The binder covered a surface made mostly from the target's N-terminal region, where a short helix runs into loops and a strand, together with a loop from near the C-terminus. The target was a phage tail assembly chaperone-like domain-containing protein, possibly just one domain of it, and the binder was a 90-residue minibinder.

Target sequence: MRYNMNDALLVWKPDSEYVIRGESYSGLEWQSSDTKPTEEEITAKVTELNNAEPMRLLRVERDKRLAACDWRASSDLTLTNDWKTYRQALRDLPASASPKLDSYAELDLSSVSFPTEPS

Starting binder: GFIKIKEEEYEADNLTAKIKIKLDPEGRFLKFDTFLTYIDKDGNEQIRVIPIDYRIKNGKQFLIEESSLSEEDYDSLDDEDKKLVDNLPI

Computed backbone of the complex, before any changes:
């Protein structure tokens, strides 16, 4: 996703109460007793979250693919060597990938070389 | 992170609205991000994101953020595109 000020506050201040009217900091009305963040602090958090987002989405997609084959690793089954190699390639993927976002702020799958699922 | 629970798409003459509905895994927040893709008066393709977000507390929704298409962008739409924007289920 692309994070705006509200998105950053949802992640950073999940227990705070506030309303945002418009798109600017001047429209941020703080309604809880904790300290209202400064515009500088919010801007830094927005930048941090947007910079981390492509890798976060890669790890979400990677974990989804691992979960889809977790049943093959059950103690009453035998995980084949092809499936061991595939799962290890998924675990190693974040160390070498440079993921990007598409125009809808989703993971651009073409920016990542996912391993091919065994037959 | 937020989990996408639903995605809906609506089309009119020159406008597409794609609504992404996301829930915080702990059920605290509900996000509606509407992506409007349309052709402006100058013939250029535009993409606008209209967020509407709610805090969920004790089974009730409380508005946190509401945005809308600018008056200039809205006025550039034809009548069918305006009808679509006016009647989005959000």
């Amino acid at each position: 996703m692309r994070y705006n000020m509200n998105d950053a506050l949802l992640v950073w201040k999940p227990d705070s109460e506030y309303v945002i009217r418009g798109e600017s900091y001047s429209g941020l009305e703080w309604q809880s007793s904790d300290t209202k963040p400064t515009e500088e602090e919010i801007t830094a958090k927005v930048t941090e979250l947007n910079n981390a987002e492509p890798m976060r989405l890669l790890r979400v997609e990677r974990d989804k693919r691992l979960a889809a084959c977790d049943w093959r690793a059950s103690s009453d089954l035998t995980l084949t060597n092809d499936w061991k190699t595939y799962r290890q390639a998924l675990r190693d993927l974040p160390a070498s990938a440079s993921p990007k976002l598409d125009s809808y702020a989703e993971l651009d799958l073409s920016s990542v070389s996912f391993p091919t699922e065994p037959s | 992170g937020f989990i996408k629970i639903k995605e809906e798409e609506y089309e009119a003459d020159n406008l597409t609205a794609k609504i992404k509905i996301k829930l915080d895994p702990e059920g605290r927040f509900l996000k509606f991000d509407t992506f409007l893709t349309y052709i402006d008066k100058d013939g250029n393709e535009q993409i606008r994101v209209i967020p509407i977000d709610y805090r969920i507390k004790n089974g009730k929704q409380f508005l946190i953020e509401e945005s809308s298409l600018s008056e200039e962008d809205y006025d550039s739409l034809d009548d069918e595109d305006k009808k679509l924007v006016d009647n989005l289920p959000i």

All structures and binding outcomes here were computed predictions, and none was measured at the bench. Each mutant was made from the best design so far, the incumbent, and compared with it. At the start, binder F2, F29 and K31 lay around target D7, L10 and P14, while binder K18, K20 and F35 met target Y104 and E106.

F35R replaced a phenylalanine on the binder's third strand that packed against target Y104. Introduced into the binder, it gave a predicted affinity that was severely compromised. The mutant could not be placed reliably on the target, suggesting that this small starting interface depended on the aromatic contact.

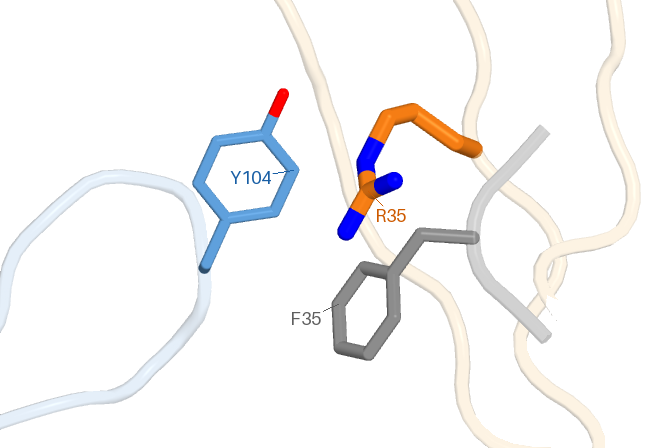
F35R laid onto the earlier pose beside target Y104, with the old side chain gray, the new one orange and target residues blue. Each close-up shows one of several predicted models, with close polar atoms joined by dashes; the discussion ignores those that don't recur across predictions.

K22Y, F29Y and V49W came together. Binder K22 had grazed target M1, F29 had rested on target L10 and P14, and V49 had no steady partner. The mutant was predicted to bind far more tightly and became the incumbent. In a shifted pose, Y22 packed on target M1, Y29 on target L10, and W49 on target R2 and N4. Binder D24, E26 and S67 also gained contacts. The added aromatic surface probably broadened the interface, though no single substitution could be credited.

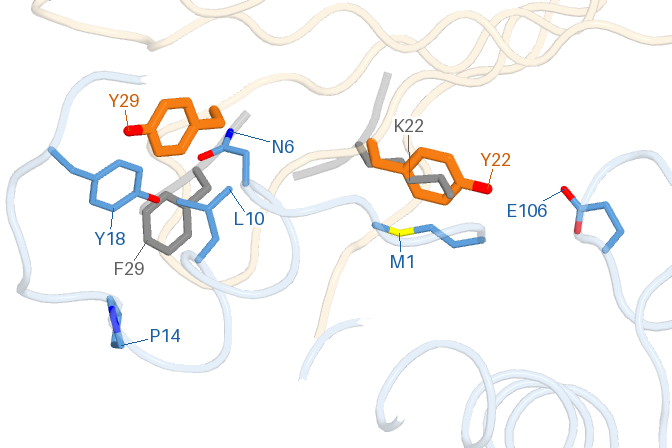
F29Y and K22Y near target M1, L10 and P14.

R28A shortened a loop arginine that hydrogen-bonded to the backbone of target P14. The change seemed to hurt predicted binding. Alanine made no steady contact, and binder D24 left target L10, although binder K20 gained packing on target Y104. The arginine's reach and hydrogen-bond donors probably helped hold this loop down.

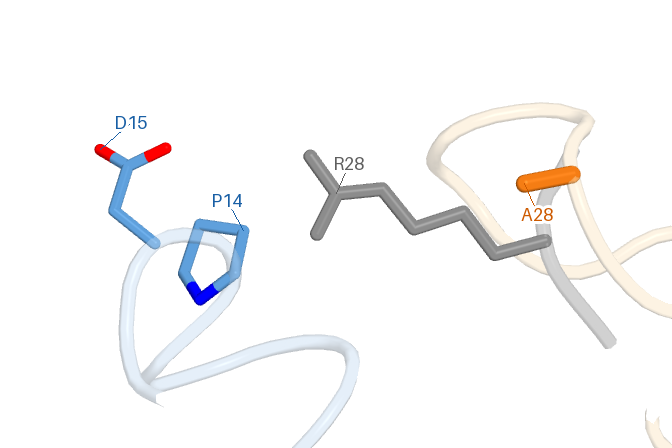
R28A beside target P14 and D15.

F2R, R28E and F35E were combined. Binder F2 had packed against target M1, Y3, D7, L10 and V11, R28 had bonded to the target P14 backbone, and F35 had lain on target Y104. Together they gave a sharply reduced predicted affinity. No dependable pose emerged. Charges had replaced two packing rings and a third position had reversed its charge, any of which could have been responsible.

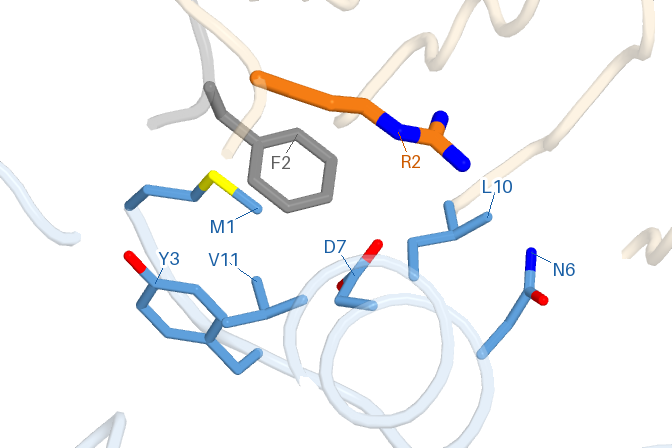
F2R laid onto the earlier pose among target M1, Y3, D7, L10 and V11.

F35R was tried again, now in the design carrying Y22, Y29 and W49, where F35 still packed on target Y104. This mutant was predicted to bind more tightly and became the incumbent. The pose shifted, and R35 packed on target Y104, hydrogen-bonded to its backbone and formed a salt bridge with target E106. Binder R28 and Y29 settled onto target P14, and an acidic pairing of binder E7 with target E106 disappeared. Presumably the broader interface now held the arginine where its charge was useful, which would explain the opposite outcomes of one substitution.

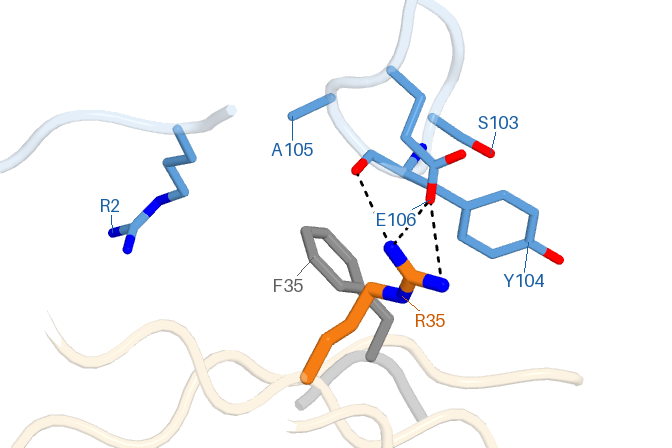
F35R with target Y104, E106 and their neighbours.

D33Y and R35W altered an aspartate that brushed target M1 and R2, and the arginine engaging target Y104 and E106. The pair seemed to hurt predicted binding badly. The complex had no reliable arrangement. Tryptophan could not form the salt bridge, and two large rings may have crowded the strand.

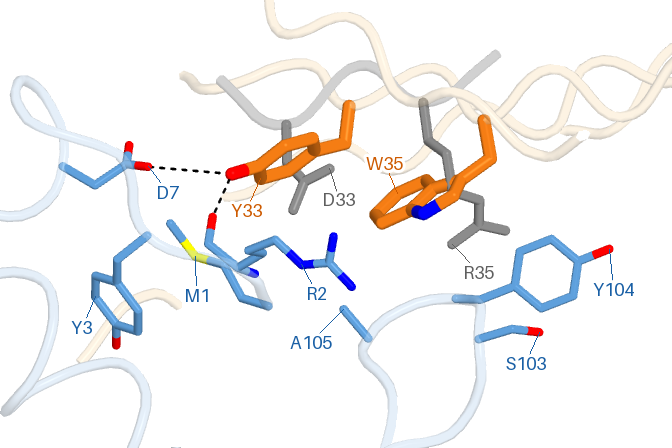
D33Y and R35W near target M1, R2 and Y104.

R28Q and K31R followed. Binder R28 had packed on target P14 and paired with target D15. K31 had packed on target M1 and D7, bonded to the target R2 backbone and formed a salt bridge with that D7. The resulting affinity was predicted to be much weaker. With no trustworthy pose, the lost charge at 28 and the bulkier tip at 31 were both plausible causes.

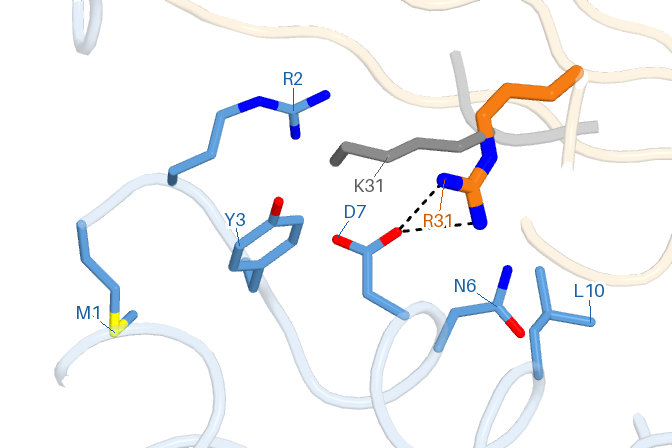
K31R near target M1, R2 and D7.

Y22Q, K31A and T37I changed the tyrosine on target M1, the lysine linking target M1, R2 and D7, and a threonine at the fringe of target Y104. The mutant was expected to bind far more loosely than the incumbent. Its placement was uncertain. Losing both ring and lysine probably left the target's N-terminus poorly held.

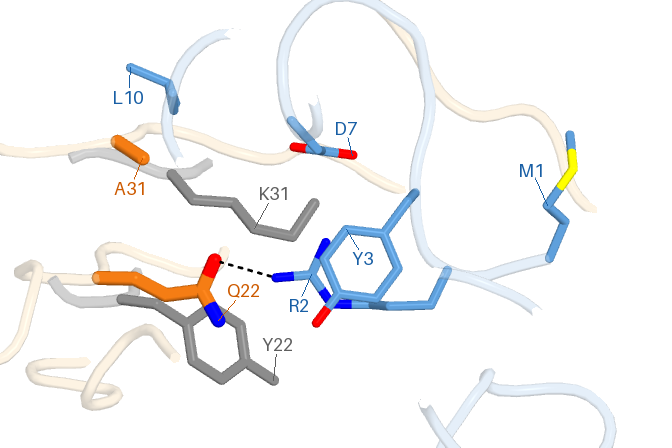
K31A and Y22Q near target M1, R2 and D7.

R35K and N58A replaced the arginine at target Y104 and E106, and a loop asparagine whose backbone bonded to target E17. These changes seemed to cost a great deal of predicted affinity. In a shifted pose, K35 kept only the packing on target Y104, A58 had no steady contact, and binder Y29 left target P14. Positive charge alone may not have replaced arginine's forked hydrogen-bonding group, but N58A could equally have contributed.

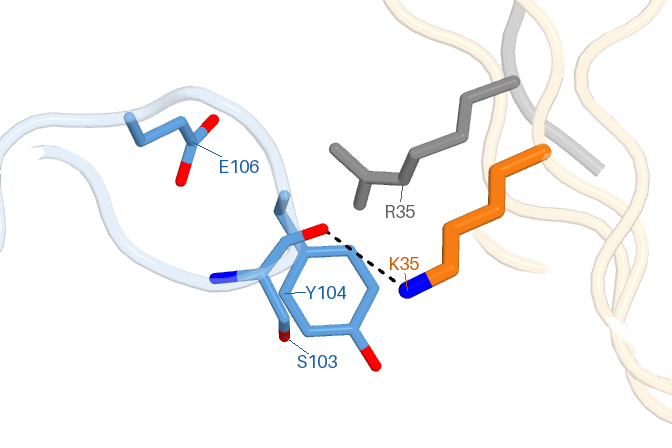
R35K with target S103, Y104 and E106.

D53I replaced a loop aspartate that packed on target R21 and hydrogen-bonded to the target G22 backbone. Introduced alone, it left predicted affinity badly compromised. No convincing pose was found. Branched, nonpolar isoleucine could neither make that side-chain bond nor complement the nearby arginine.

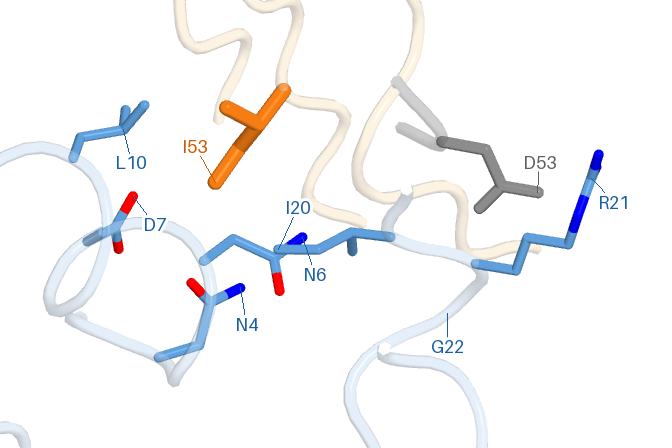
D53I laid onto the earlier pose near target I20, R21 and G22.

K20R and R55W changed a lysine paired with target E106, and an arginine that packed on target V19 and bonded to target Q31. The mutant was predicted to be a looser binder. R20 kept the salt bridge and added a bond to the target Y104 backbone, while W55 kept both of its predecessor's contacts. Elsewhere, binder P25 left target V11, binder I47 left target S103 and Y104, and binder E7 approached the like-charged target E106. Those distant changes may have outweighed the local gain.

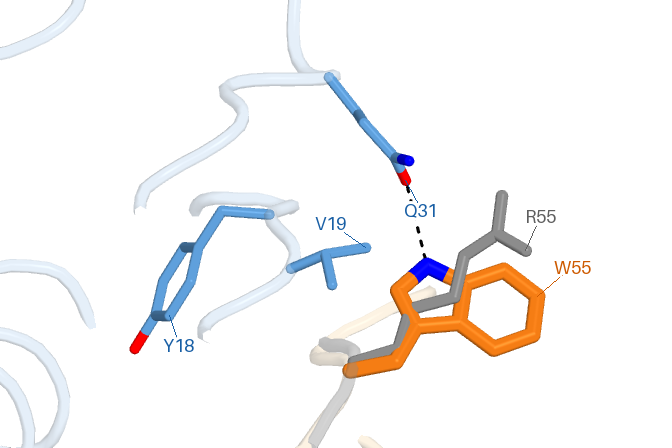
R55W with target Y18, V19 and Q31.

N58L changed only the asparagine whose backbone bonded to target E17. It seemed to hurt modelled binding severely. The mutant had no well-defined pose. A backbone contact did not directly explain this, though asparagine may have supported a loop shape that neither leucine nor the earlier alanine favored.

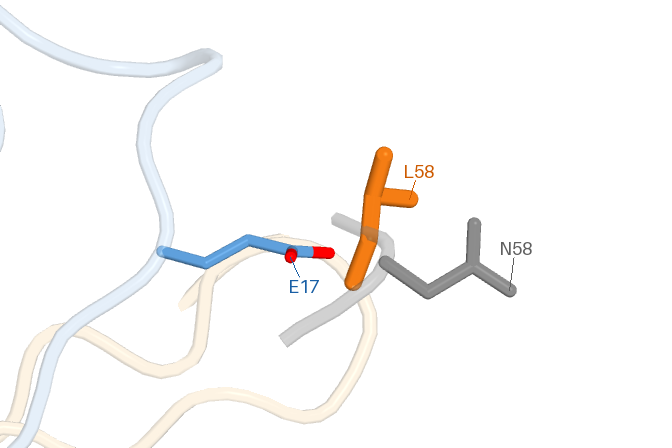
N58L laid onto the earlier pose beside target E17.

K31A, W49M and S67T altered the lysine at target M1, R2 and D7, the tryptophan then lying on target R2 and Y104, and a serine skimming target G22. They gave a predicted affinity that was greatly diminished. The binder could not be positioned with confidence. A salt bridge and a broad ring had gone together, so their shares could not be separated.

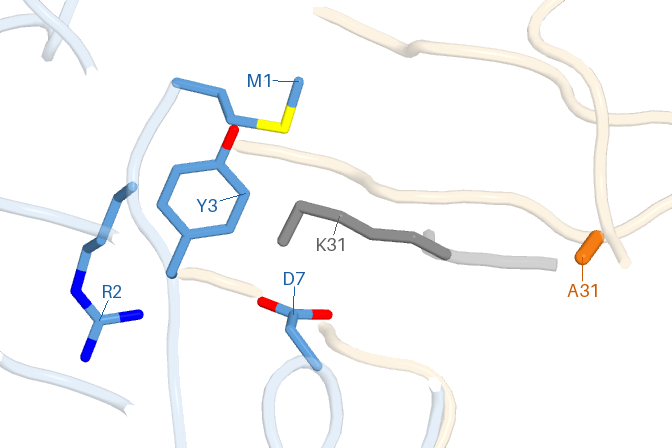
K31A laid onto the earlier pose near target M1, R2, Y3 and D7.

I56Y replaced a fifth-strand isoleucine that packed on target Y18 and paired with it backbone to backbone. The mutant was predicted to bind much more weakly. The pose moved, Y56 had no steady contact, and binder Y29 and I47 lost their holds on target P14 and S103, respectively. Isoleucine favors strands, and the larger ring probably did not fit the paired edge.

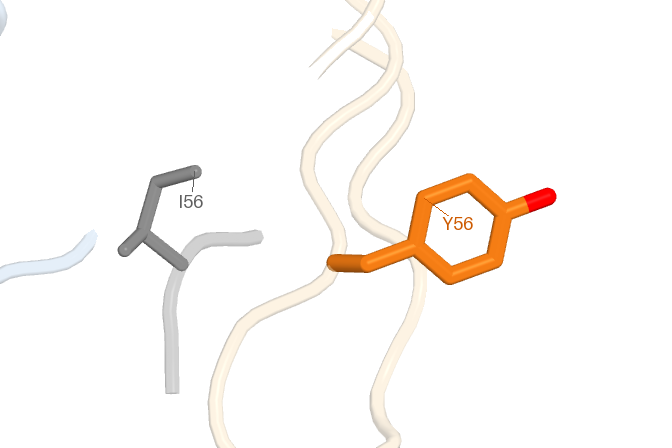
I56Y, with the old binder laid onto the new pose and no target residue close enough to draw.

D33F put a ring in place of the aspartate brushing target M1 and R2. The change seemed to hurt predicted affinity heavily. No credible pose resulted. Like the earlier tyrosine, phenylalanine may have been too bulky and rigid beside the target's N-terminus.

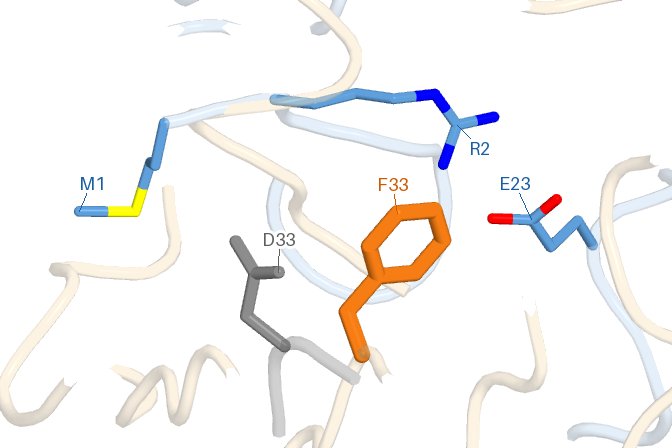
D33F laid onto the earlier pose near target M1, R2 and E23.

D33E and E65H changed that same aspartate and a loop glutamate with no steady target contact. Introduced together, they gave an improved predicted affinity, and the mutant became the incumbent. E33 packed on target M1 and bonded to the target R2 backbone, and the backbone of binder I52 gained a bond to target N6. H65 made no steady contact. Glutamate's extra reach was the likelier explanation, although it was never tested alone.

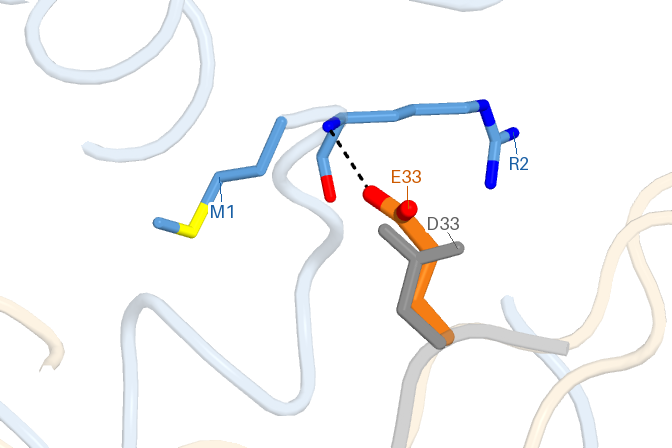
D33E with target M1 and R2.

D24Y replaced a loop aspartate that only glanced off target L10. The mutant was expected to bind less tightly. Y24 packed on target D7, L10 and V11, but binder F2 lost target D7, binder P25 lost target V11, and binder E45 lost its bond to target Y104. The ring apparently competed for a surface that was already covered.

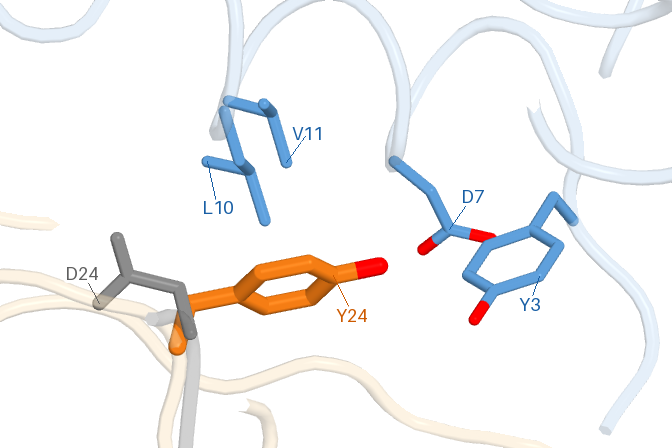
D24Y with target Y3, D7, L10 and V11.

K31R, this time alone, replaced the lysine linking target M1, R2 and D7. It seemed to hurt computed binding. R31 kept the salt bridge and packed on target Y3, D7 and L10, but lost the backbone bond and sat near the like-charged target R2. Binder F2 came away from target M1, Y3 and D7. Repulsion and crowding probably outweighed new hydrogen bonds made by binder R35 and Y54.

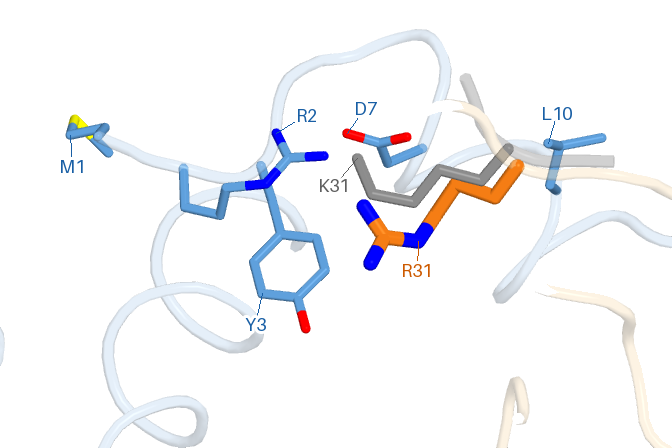
K31R with target M1, R2, Y3, D7 and L10.

The best design overall carried K22Y, F29Y, V49W, F35R, D33E and E65H. It was predicted to bind far better than the start, with a confidently modelled interface.

Final binder: GFIKIKEEEYEADNLTAKIKIYLDPEGRYLKFETRLTYIDKDGNEQIRWIPIDYRIKNGKQFLIHESSLSEEDYDSLDDEDKKLVDNLPI

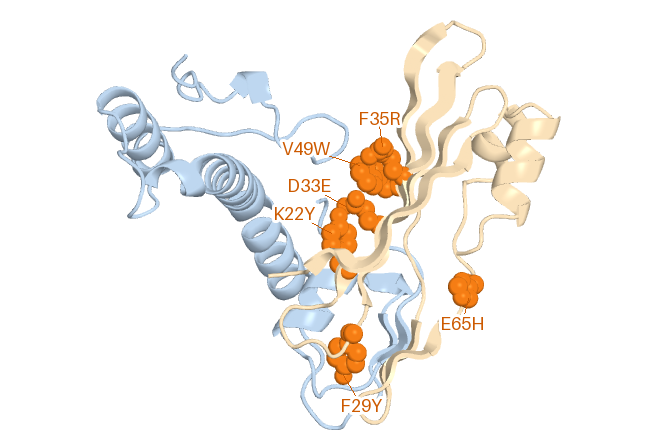
The final complex, with the target pale blue, the binder pale orange and side chains that differ from the start as orange spheres.

The predictions favored covering the target's N-terminus and helix with the binder rings F2, Y22 and Y29, alongside lysine at 31 for target D7 and glutamate at 33 for the target R2 backbone. Arginine at 28 suited target P14 and D15. Around target Y104, they favored binder E45, I47, W49 and R35, with K20 pairing with target E106. Arginine at 35 helped only once the interface had broadened, and in the final model it retained just its packing on target Y104.

Along target E17 to G22, they favored backbone pairing through binder Y54 and I56, flanked by the small polar D53 and N58. They disfavored rings at binder positions 24, 33 and 56, aliphatic side chains at 53 and 58, alanine at 28 and arginine at 31. Even a substitution that kept the charge or added contacts could lower predicted affinity when neighbouring residues lost theirs.